Target, a PIN domain-containing protein from Chloroflexota: MVKYLLDTPLLGELVRAHSDDWLTRWMDAFYEDEICLSALTIGEITKSIESETDLGRKEELYRWLNEELLVRFHGRVIPLDMEILMEWGRVSAECEAKGKPISALDGLIAATVRARGLVLITYNREIYSEAGIEVSDPWQG

Starting design, a 79-residue minibinder: MLSPRDRARLLDRLIIVGLIVIAAGDVDEDEFRRIFDKAARRFLRRVGRSPSDVDQDEVERLFDALLDLYRAFRRARER

Predicted complex (target, then binder):
Amino acid sequence: MVKYLLDTPLLGELVRAHSDDWLTRWMDAFYEDEICLSALTIGEITKSIESETDLGRKEELYRWLNEELLVRFHGRVIPLDMEILMEWGRVSAECEAKGKPISALDGLIAATVRARGLVLITYNREIYSEAGIEVSDPWQG
Amino acid sequence: MLSPRDRARLLDRLIIVGLIVIAAGDVDEDEFRRIFDKAARRFLRRVGRSPSDVDQDEVERLFDALLDLYRAFRRARER
């Protein structure tokens, strides 16, 4: 049963403030099968792979994506469905009304979290301060 | 030798840790290696196993893939 959504690397912008001991201990609070990814994360990984100019490296990264990551997270990659897209409209309007508009991509992450009752794993809680979601920061300590 | 369940948990944990480090963006490669290795050792201790119970080549290949992804993300952000 998934409980946590891992934020996408390209949406984050954070300076690490805690030791690496904190991250490894923080991981003890989870069973690994409780953590899911957004389909947006897969898209951002694909974007980074496509930006590689070395064809051998690109081929190796795609092999890993398809044969390791997607296999291991089968059933734990959350798609963007109609429920999440309607929630995105709600999140976006709420943030605008509070004077803190959220980007489309961050809003889609927040909407995924809200629609599915998840906790967002991110180092960038400030972005989500008015999005009405629960956040867990692996770097806090 | 790890059970199939514990092997899957270890590999998933290492992927999750790697993605978190990539997202942080300010962790150098030596520190990434240390975090990865510590996460593996900590998991093995918690399930009562040792490095000899693990396919070390498989774990190393996973680190290499995550490091390549880390480098790809950093190059993309520099553009």

The site was a largely helical face of the target. The binder's first helix lay across a hydrophobic patch that included Leu6, Trp26, Met27 and Phe73, bordered by the charged Asp28, Glu32, Arg72 and Arg76. Its second helix ran beside the target's Asp20 to Asp28, and its third met Ile45, Ser48, Glu52 and Trp64. All structures and effects on binding described here were computed, and none was measured.

Round 1 put lysine in place of Ala23, in the binder's first helix, and the variant's interface was predicted to bind better. The alanine had rested against the target's Pro9. The lysine lay along Thr8 and formed a salt bridge with Glu44, while the binder's Val17 picked up the target's Leu23. The gain probably came from reaching an acidic group too distant for a methyl side chain. This variant became the running best.

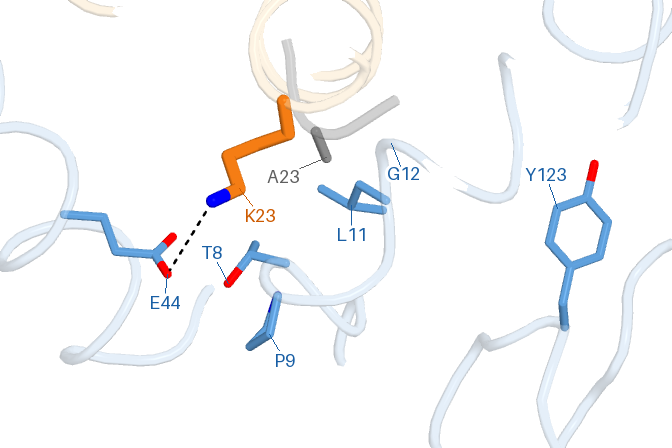
Lysine in place of Ala23 near the target's Thr8, Pro9 and Glu44, with the old side chain gray, the new one orange and target residues blue. Dashes in these pictures mark polar contacts in a single prediction; the text follows the consensus of the predictions, so the two can differ.

With methionine in place of Ile20 in round 2, the binder's modelled hold on the target was weaker. The isoleucine had packed on the target's Leu11, Leu23 and Trp26. Methionine kept the latter pair and traded Leu11 for Leu6, but the binder's nearby Val17 and Ala24 lost packing contacts. A stiff, branched side chain may fit this hollow better than a flexible one. Ile20 stayed.

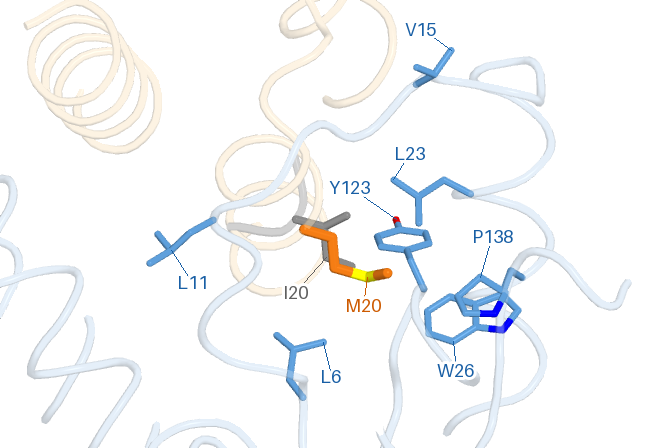
Methionine in place of Ile20, among the target's Leu6, Leu11, Leu23 and Trp26.

Round 3 tried leucine in place of Arg13, and this binder was expected to outbind the running best. The arginine had made salt bridges with the target's Asp28 and Glu32 and a hydrogen bond to the backbone of Met27. Leucine gave these up and kept only the packing on Met27 and Glu32. Elsewhere some first-helix packing was lost, while the binder's Arg5 gained a salt bridge with Asp33. Possibly a compact hydrophobic group covered Met27 without the cost of partly burying a charge. The edit was carried forward with Lys23.

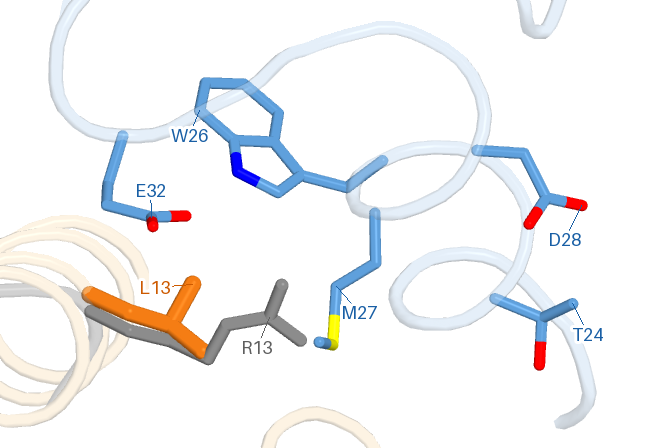
Leucine in place of Arg13, beside the target's Met27, Asp28 and Glu32.

In round 4, arginine in place of Glu31, in the second helix, was a setback for predicted binding. The glutamate had no steady partner, whereas the arginine hydrogen-bonded to the backbone of the target's Val15 and His18 and paired with Asp20. Meanwhile the binder's Arg9 and Asp12 lost their packing on Glu32, and Ile16 left Trp26. The new polar contacts may have come at the expense of the first helix's fit, and the edit was dropped.

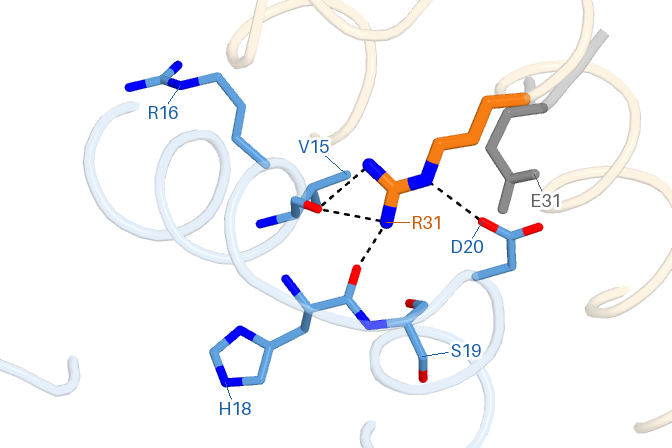
Arginine in place of Glu31, near the target's Val15, His18 and Asp20.

Round 5, phenylalanine in place of Ile16, looked binding-neutral in the prediction. The ring kept the isoleucine's contacts with the target's Trp26, Glu32, Ile35 and Phe73 and added Leu37, but the binder's Ile20 lost touch with Leu6. The pocket apparently accepted a larger hydrophobic group without rewarding it, and Ile16 was retained.

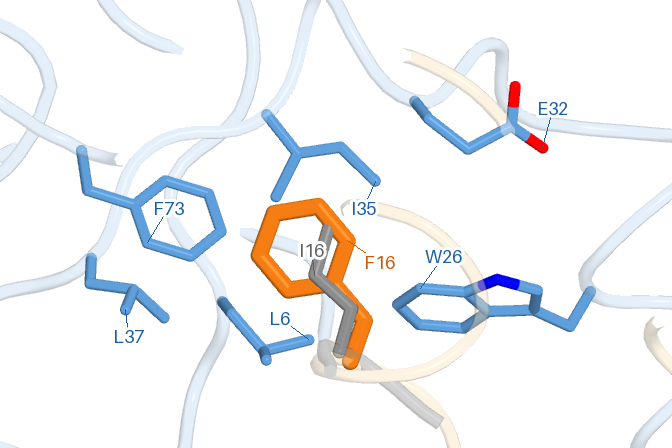
Phenylalanine in place of Ile16, among the target's Trp26, Ile35, Leu37 and Phe73.

In round 6, with proline in place of Ala65, the interface was computed to bind worse. Both residues packed on the target's Trp64, so the direct contact explained little. Proline cannot donate a backbone hydrogen bond and may have distorted the third helix, where Leu69 slipped off the target's Leu61. The alanine was kept.

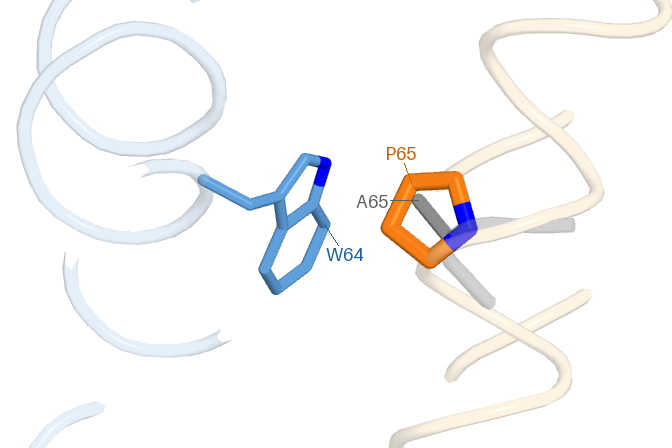
Proline in place of Ala65, against the target's Trp64.

Round 7 put proline in place of Leu13, and the predicted hold was far weaker. The leucine had packed on the target's Met27 and Glu32, but the variant could not be placed on the target with any confidence. Arginine and leucine both suit a helix, whereas proline probably disrupted this one in the middle of its binding face. Leu13 remained.

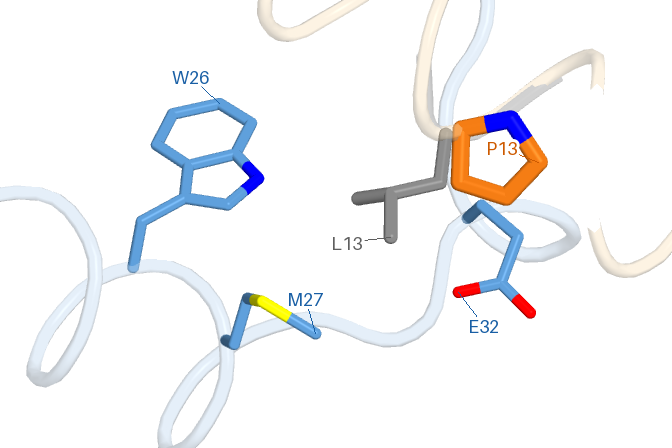
Proline in place of Leu13, laid onto the earlier design's pose near the target's Trp26, Met27 and Glu32.

With leucine in place of Ala76 in round 8, the binder was predicted to track the running best closely. The alanine, late in the third helix, had only grazed the target's Ser48 and Ser51. Leucine packed on Lys47 and Ser48, and the neighbouring binder backbone gained hydrogen bonds to Ser48, though Leu69 lost Leu61. This polar rim seemed to offer little for added hydrophobic bulk, and the edit was not kept.

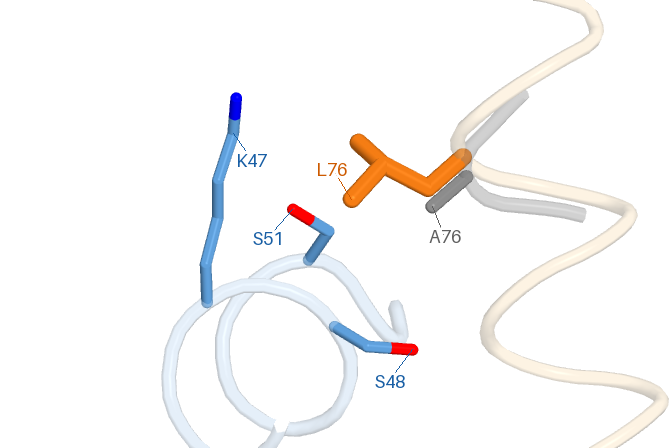
Leucine in place of Ala76, beside the target's Lys47, Ser48 and Ser51.

Introduced in round 9, tyrosine in place of Phe36 was a neutral change for modelled binding. Neither ring made lasting contact with the target from this second-helix position, so the added hydroxyl presumably had nothing to engage. The running best was unchanged.

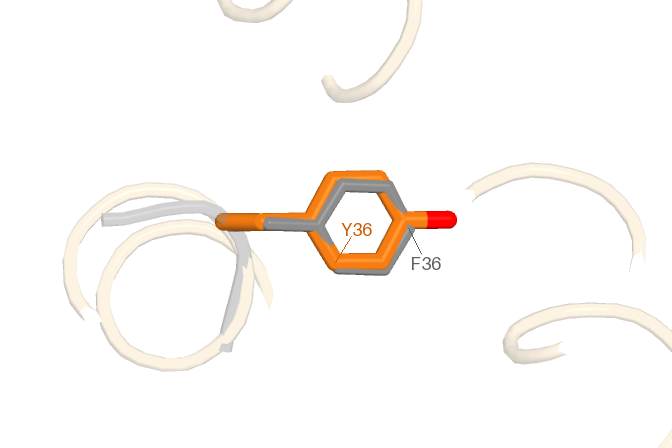
Tyrosine in place of Phe36, with no target residue close enough to be drawn.

Round 10, serine in place of Asp12, seemed to leave predicted binding about where it was. The aspartate had packed on the target's Glu32, Arg72 and Phe73 and formed a salt bridge with Arg76. Serine kept Glu32 and hydrogen-bonded to Arg76, while the binder's Ile15 gained packing on Leu69 and Arg72 of the target. A small polar group therefore appeared sufficient, although Asp12 stayed.

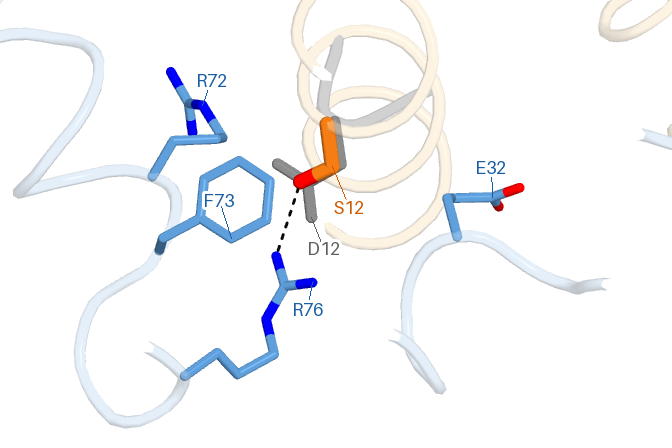
Serine in place of Asp12, near the target's Glu32, Arg72, Phe73 and Arg76.

For the round 11 variant, isoleucine in place of Arg9, the interface was predicted to bind far worse. The arginine had lain against the target's Glu32 and formed a salt bridge with it, and with isoleucine no reliable binding arrangement emerged. A short hydrocarbon cannot pair with an acid, which suggested that this charge helped locate the first helix. The edit was discarded.

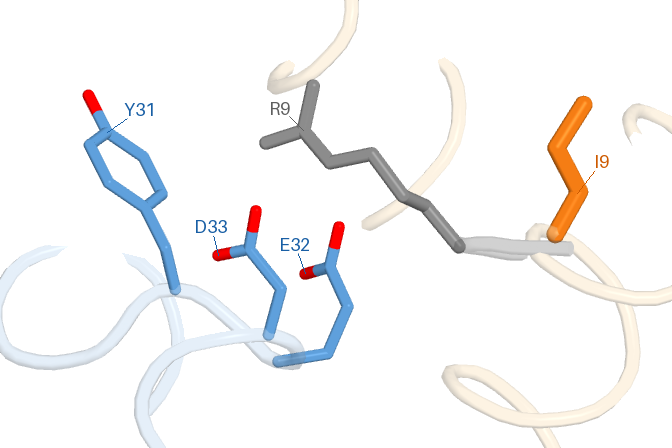
Isoleucine in place of Arg9, laid onto the earlier design's pose near the target's Tyr31, Glu32 and Asp33.

Round 12 put lysine in place of Arg5, and the computed hold was essentially unchanged. The arginine's salt bridge with the target's Asp33 disappeared, and the lysine found no regular partner. That pairing, near the start of the helix, was probably too exposed to contribute much. Arg5 was left as it was.

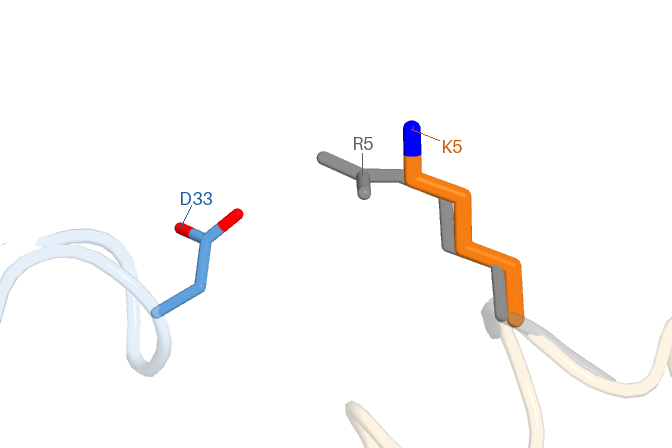
Lysine in place of Arg5, near the target's Asp33.

With histidine in place of Phe43 in round 13, the binder was expected to underperform the running best by a wide margin. The phenylalanine, in the second helix, had only brushed the target's Met27 and Glu32, and histidine made no steady contact. The binder shifted on the target, and its Arg5 and Arg9 lost their salt bridges with Asp33 and Glu32. The hydrophobic ring may have mattered mainly by holding the binder's own helices together. It was retained.

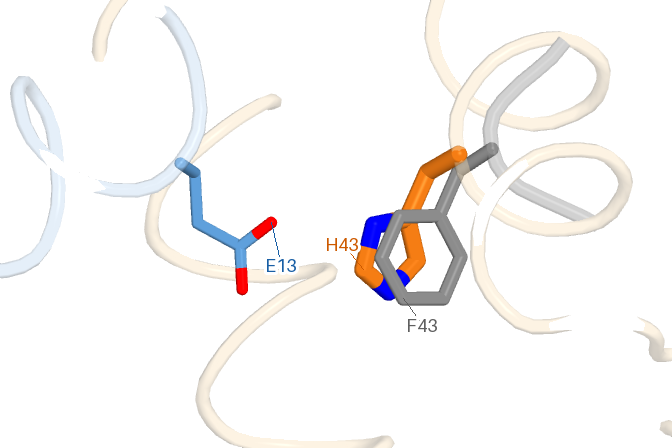
Histidine in place of Phe43, with the old binder laid onto the new pose and the target's Glu13 drawn.

In round 14, asparagine in place of the binder's Phe73 was neutral for predicted binding. The ring, in the third helix, had packed on the target's Ile45 and Ser48. Asparagine hydrogen-bonded to Ser48 instead, and the binder's Leu19 took up contact with Ile45. These gains may have offset the missing ring, but the edit was not adopted.

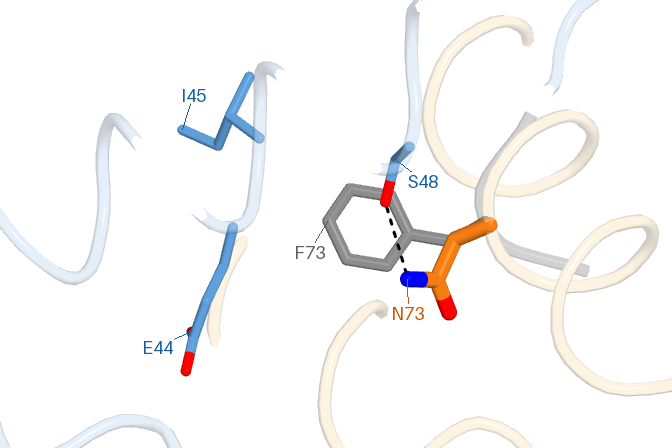
Asparagine in place of the binder's Phe73, beside the target's Glu44, Ile45 and Ser48.

Round 15, arginine in place of the same Phe73, seemed to hurt modelled binding. Leu19 again moved onto the target's Ile45, but the arginine only skimmed Ser48 and formed no salt bridge with nearby Glu44. The position thus appeared to need either packing or a hydrogen bond, and this long, charged side chain supplied neither. The phenylalanine stayed.

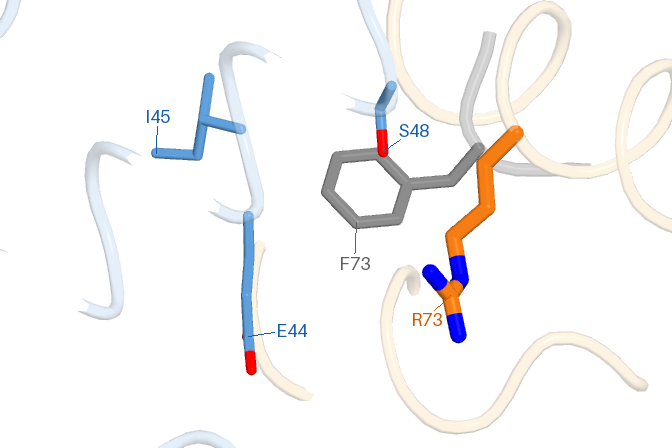
Arginine in place of the binder's Phe73, beside the target's Glu44, Ile45 and Ser48.

Round 16 tried phenylalanine in place of Ile15, and the interface was predicted to bind worse. The isoleucine had packed on the target's Phe73, and the ring extended this to Trp64 and Leu69. However, the binder's Leu69 and Arg75 lost their packing on Leu61 and Arg57. Extra bulk on the first helix may have nudged the third away from the target, and the edit was dropped.

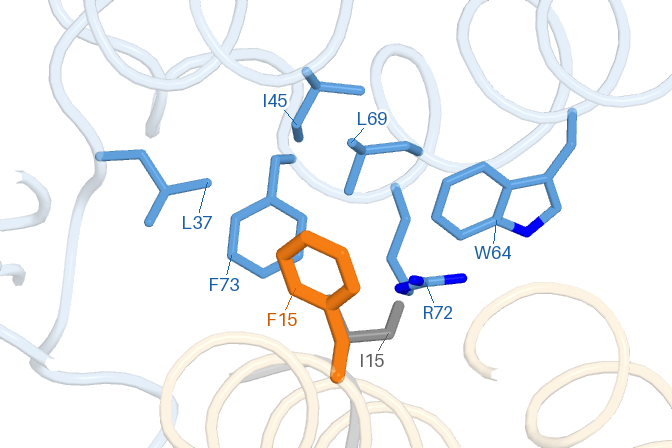
Phenylalanine in place of Ile15, among the target's Trp64, Leu69 and Phe73.

With glycine in place of Asp26 in round 17, the binder's predicted hold was stronger. The aspartate, in the loop after the first helix, had packed on the target's Arg16 and formed a salt bridge with it, whereas glycine hardly reached it. The binder's Lys23, though, gained hydrogen bonds to Thr8 and Thr41. Glycine's backbone freedom may have let the end of the helix settle more closely. The edit joined Lys23 and Leu13 in the running best.

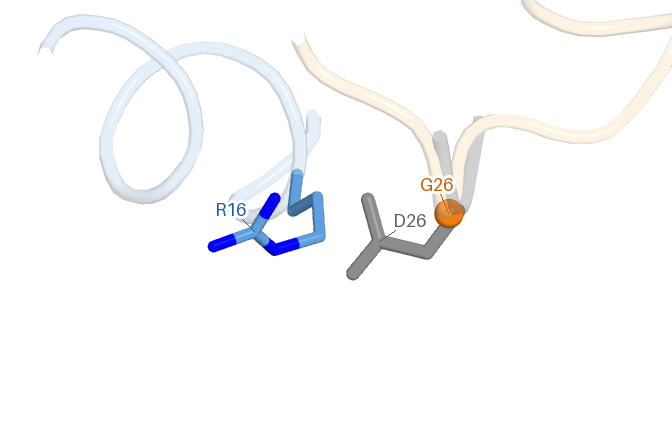
Glycine in place of Asp26, near the target's Arg16.

Round 18 put proline in place of Phe43, and this binder was computed to fall far short of the running best. The ring's packing on the target's Glu32 vanished, the binder's Arg42 left Thr24, and Lys23 lost its hydrogen bond to Thr8 and its contact with Pro9. As with histidine, losing the large hydrophobic side chain probably loosened the helical bundle, and proline may also have bent the helix. Phe43 stayed.

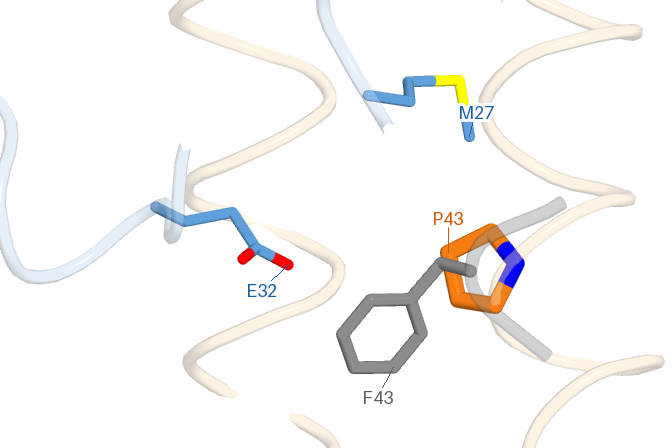
Proline in place of Phe43, near the target's Met27 and Glu32.

In round 19, aspartate in place of Arg75 was a setback for expected binding. The arginine, in the third helix, had formed a salt bridge with the target's Glu52 while lying against the like-charged Arg57. Aspartate sat near Glu52 without pairing with Arg57, and the binder's Ala72 and Ala76 lost their packing on Glu52 and Ser48. Turning attraction into repulsion probably loosened this end of the helix, so the edit was not kept.

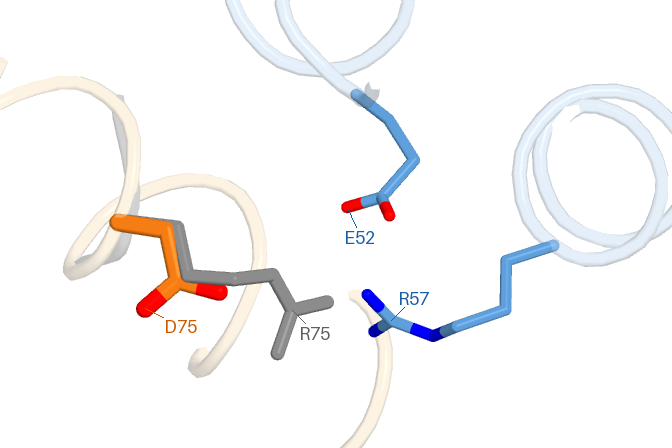
Aspartate in place of Arg75, near the target's Glu52 and Arg57.

The best design overall came from round 17 and carried Leu13, Lys23 and Gly26. It was predicted to bind far better than the starting design, with a confidently modelled interface.

Final design: MLSPRDRARLLDLLIIVGLIVIKAGGVDEDEFRRIFDKAARRFLRRVGRSPSDVDQDEVERLFDALLDLYRAFRRARER

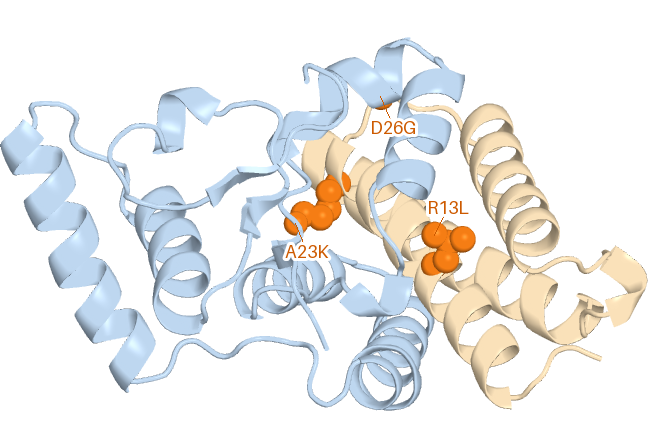
The whole final complex, with the target pale blue, the binder pale orange and the side chains that differ from the start as orange spheres.

Taken together, the predictions favored a first helix that covered the target's hydrophobic patch with aliphatic side chains: leucine at binder position 13 on Met27, and isoleucine at 15, 16 and 20 against the surface formed by Phe73, Ile35, Trp26 and Leu11. Around that patch they favored positive charges that reached particular target acids, with Arg9 on Glu32, Lys23 on Glu44 and Arg75 on Glu52. They also favored glycine in the loop at 26 and phenylalanine at 43, the latter probably as support for the fold. Position 73 accepted a packing ring or a small hydrogen-bonding amide, and the edits tried at 5, 12, 16, 36 and 76 made little difference.

The predictions disfavored proline within the helices, methionine at 20, an aromatic ring at 15, arginine at 31 or 73, an acid facing Glu52, and the loss of Arg9 or Phe43. Added contacts were a poor guide by themselves: the edits at 15 and 31 touched more of the target yet lowered predicted binding, while those at 13 and 26 gave up salt bridges and raised it.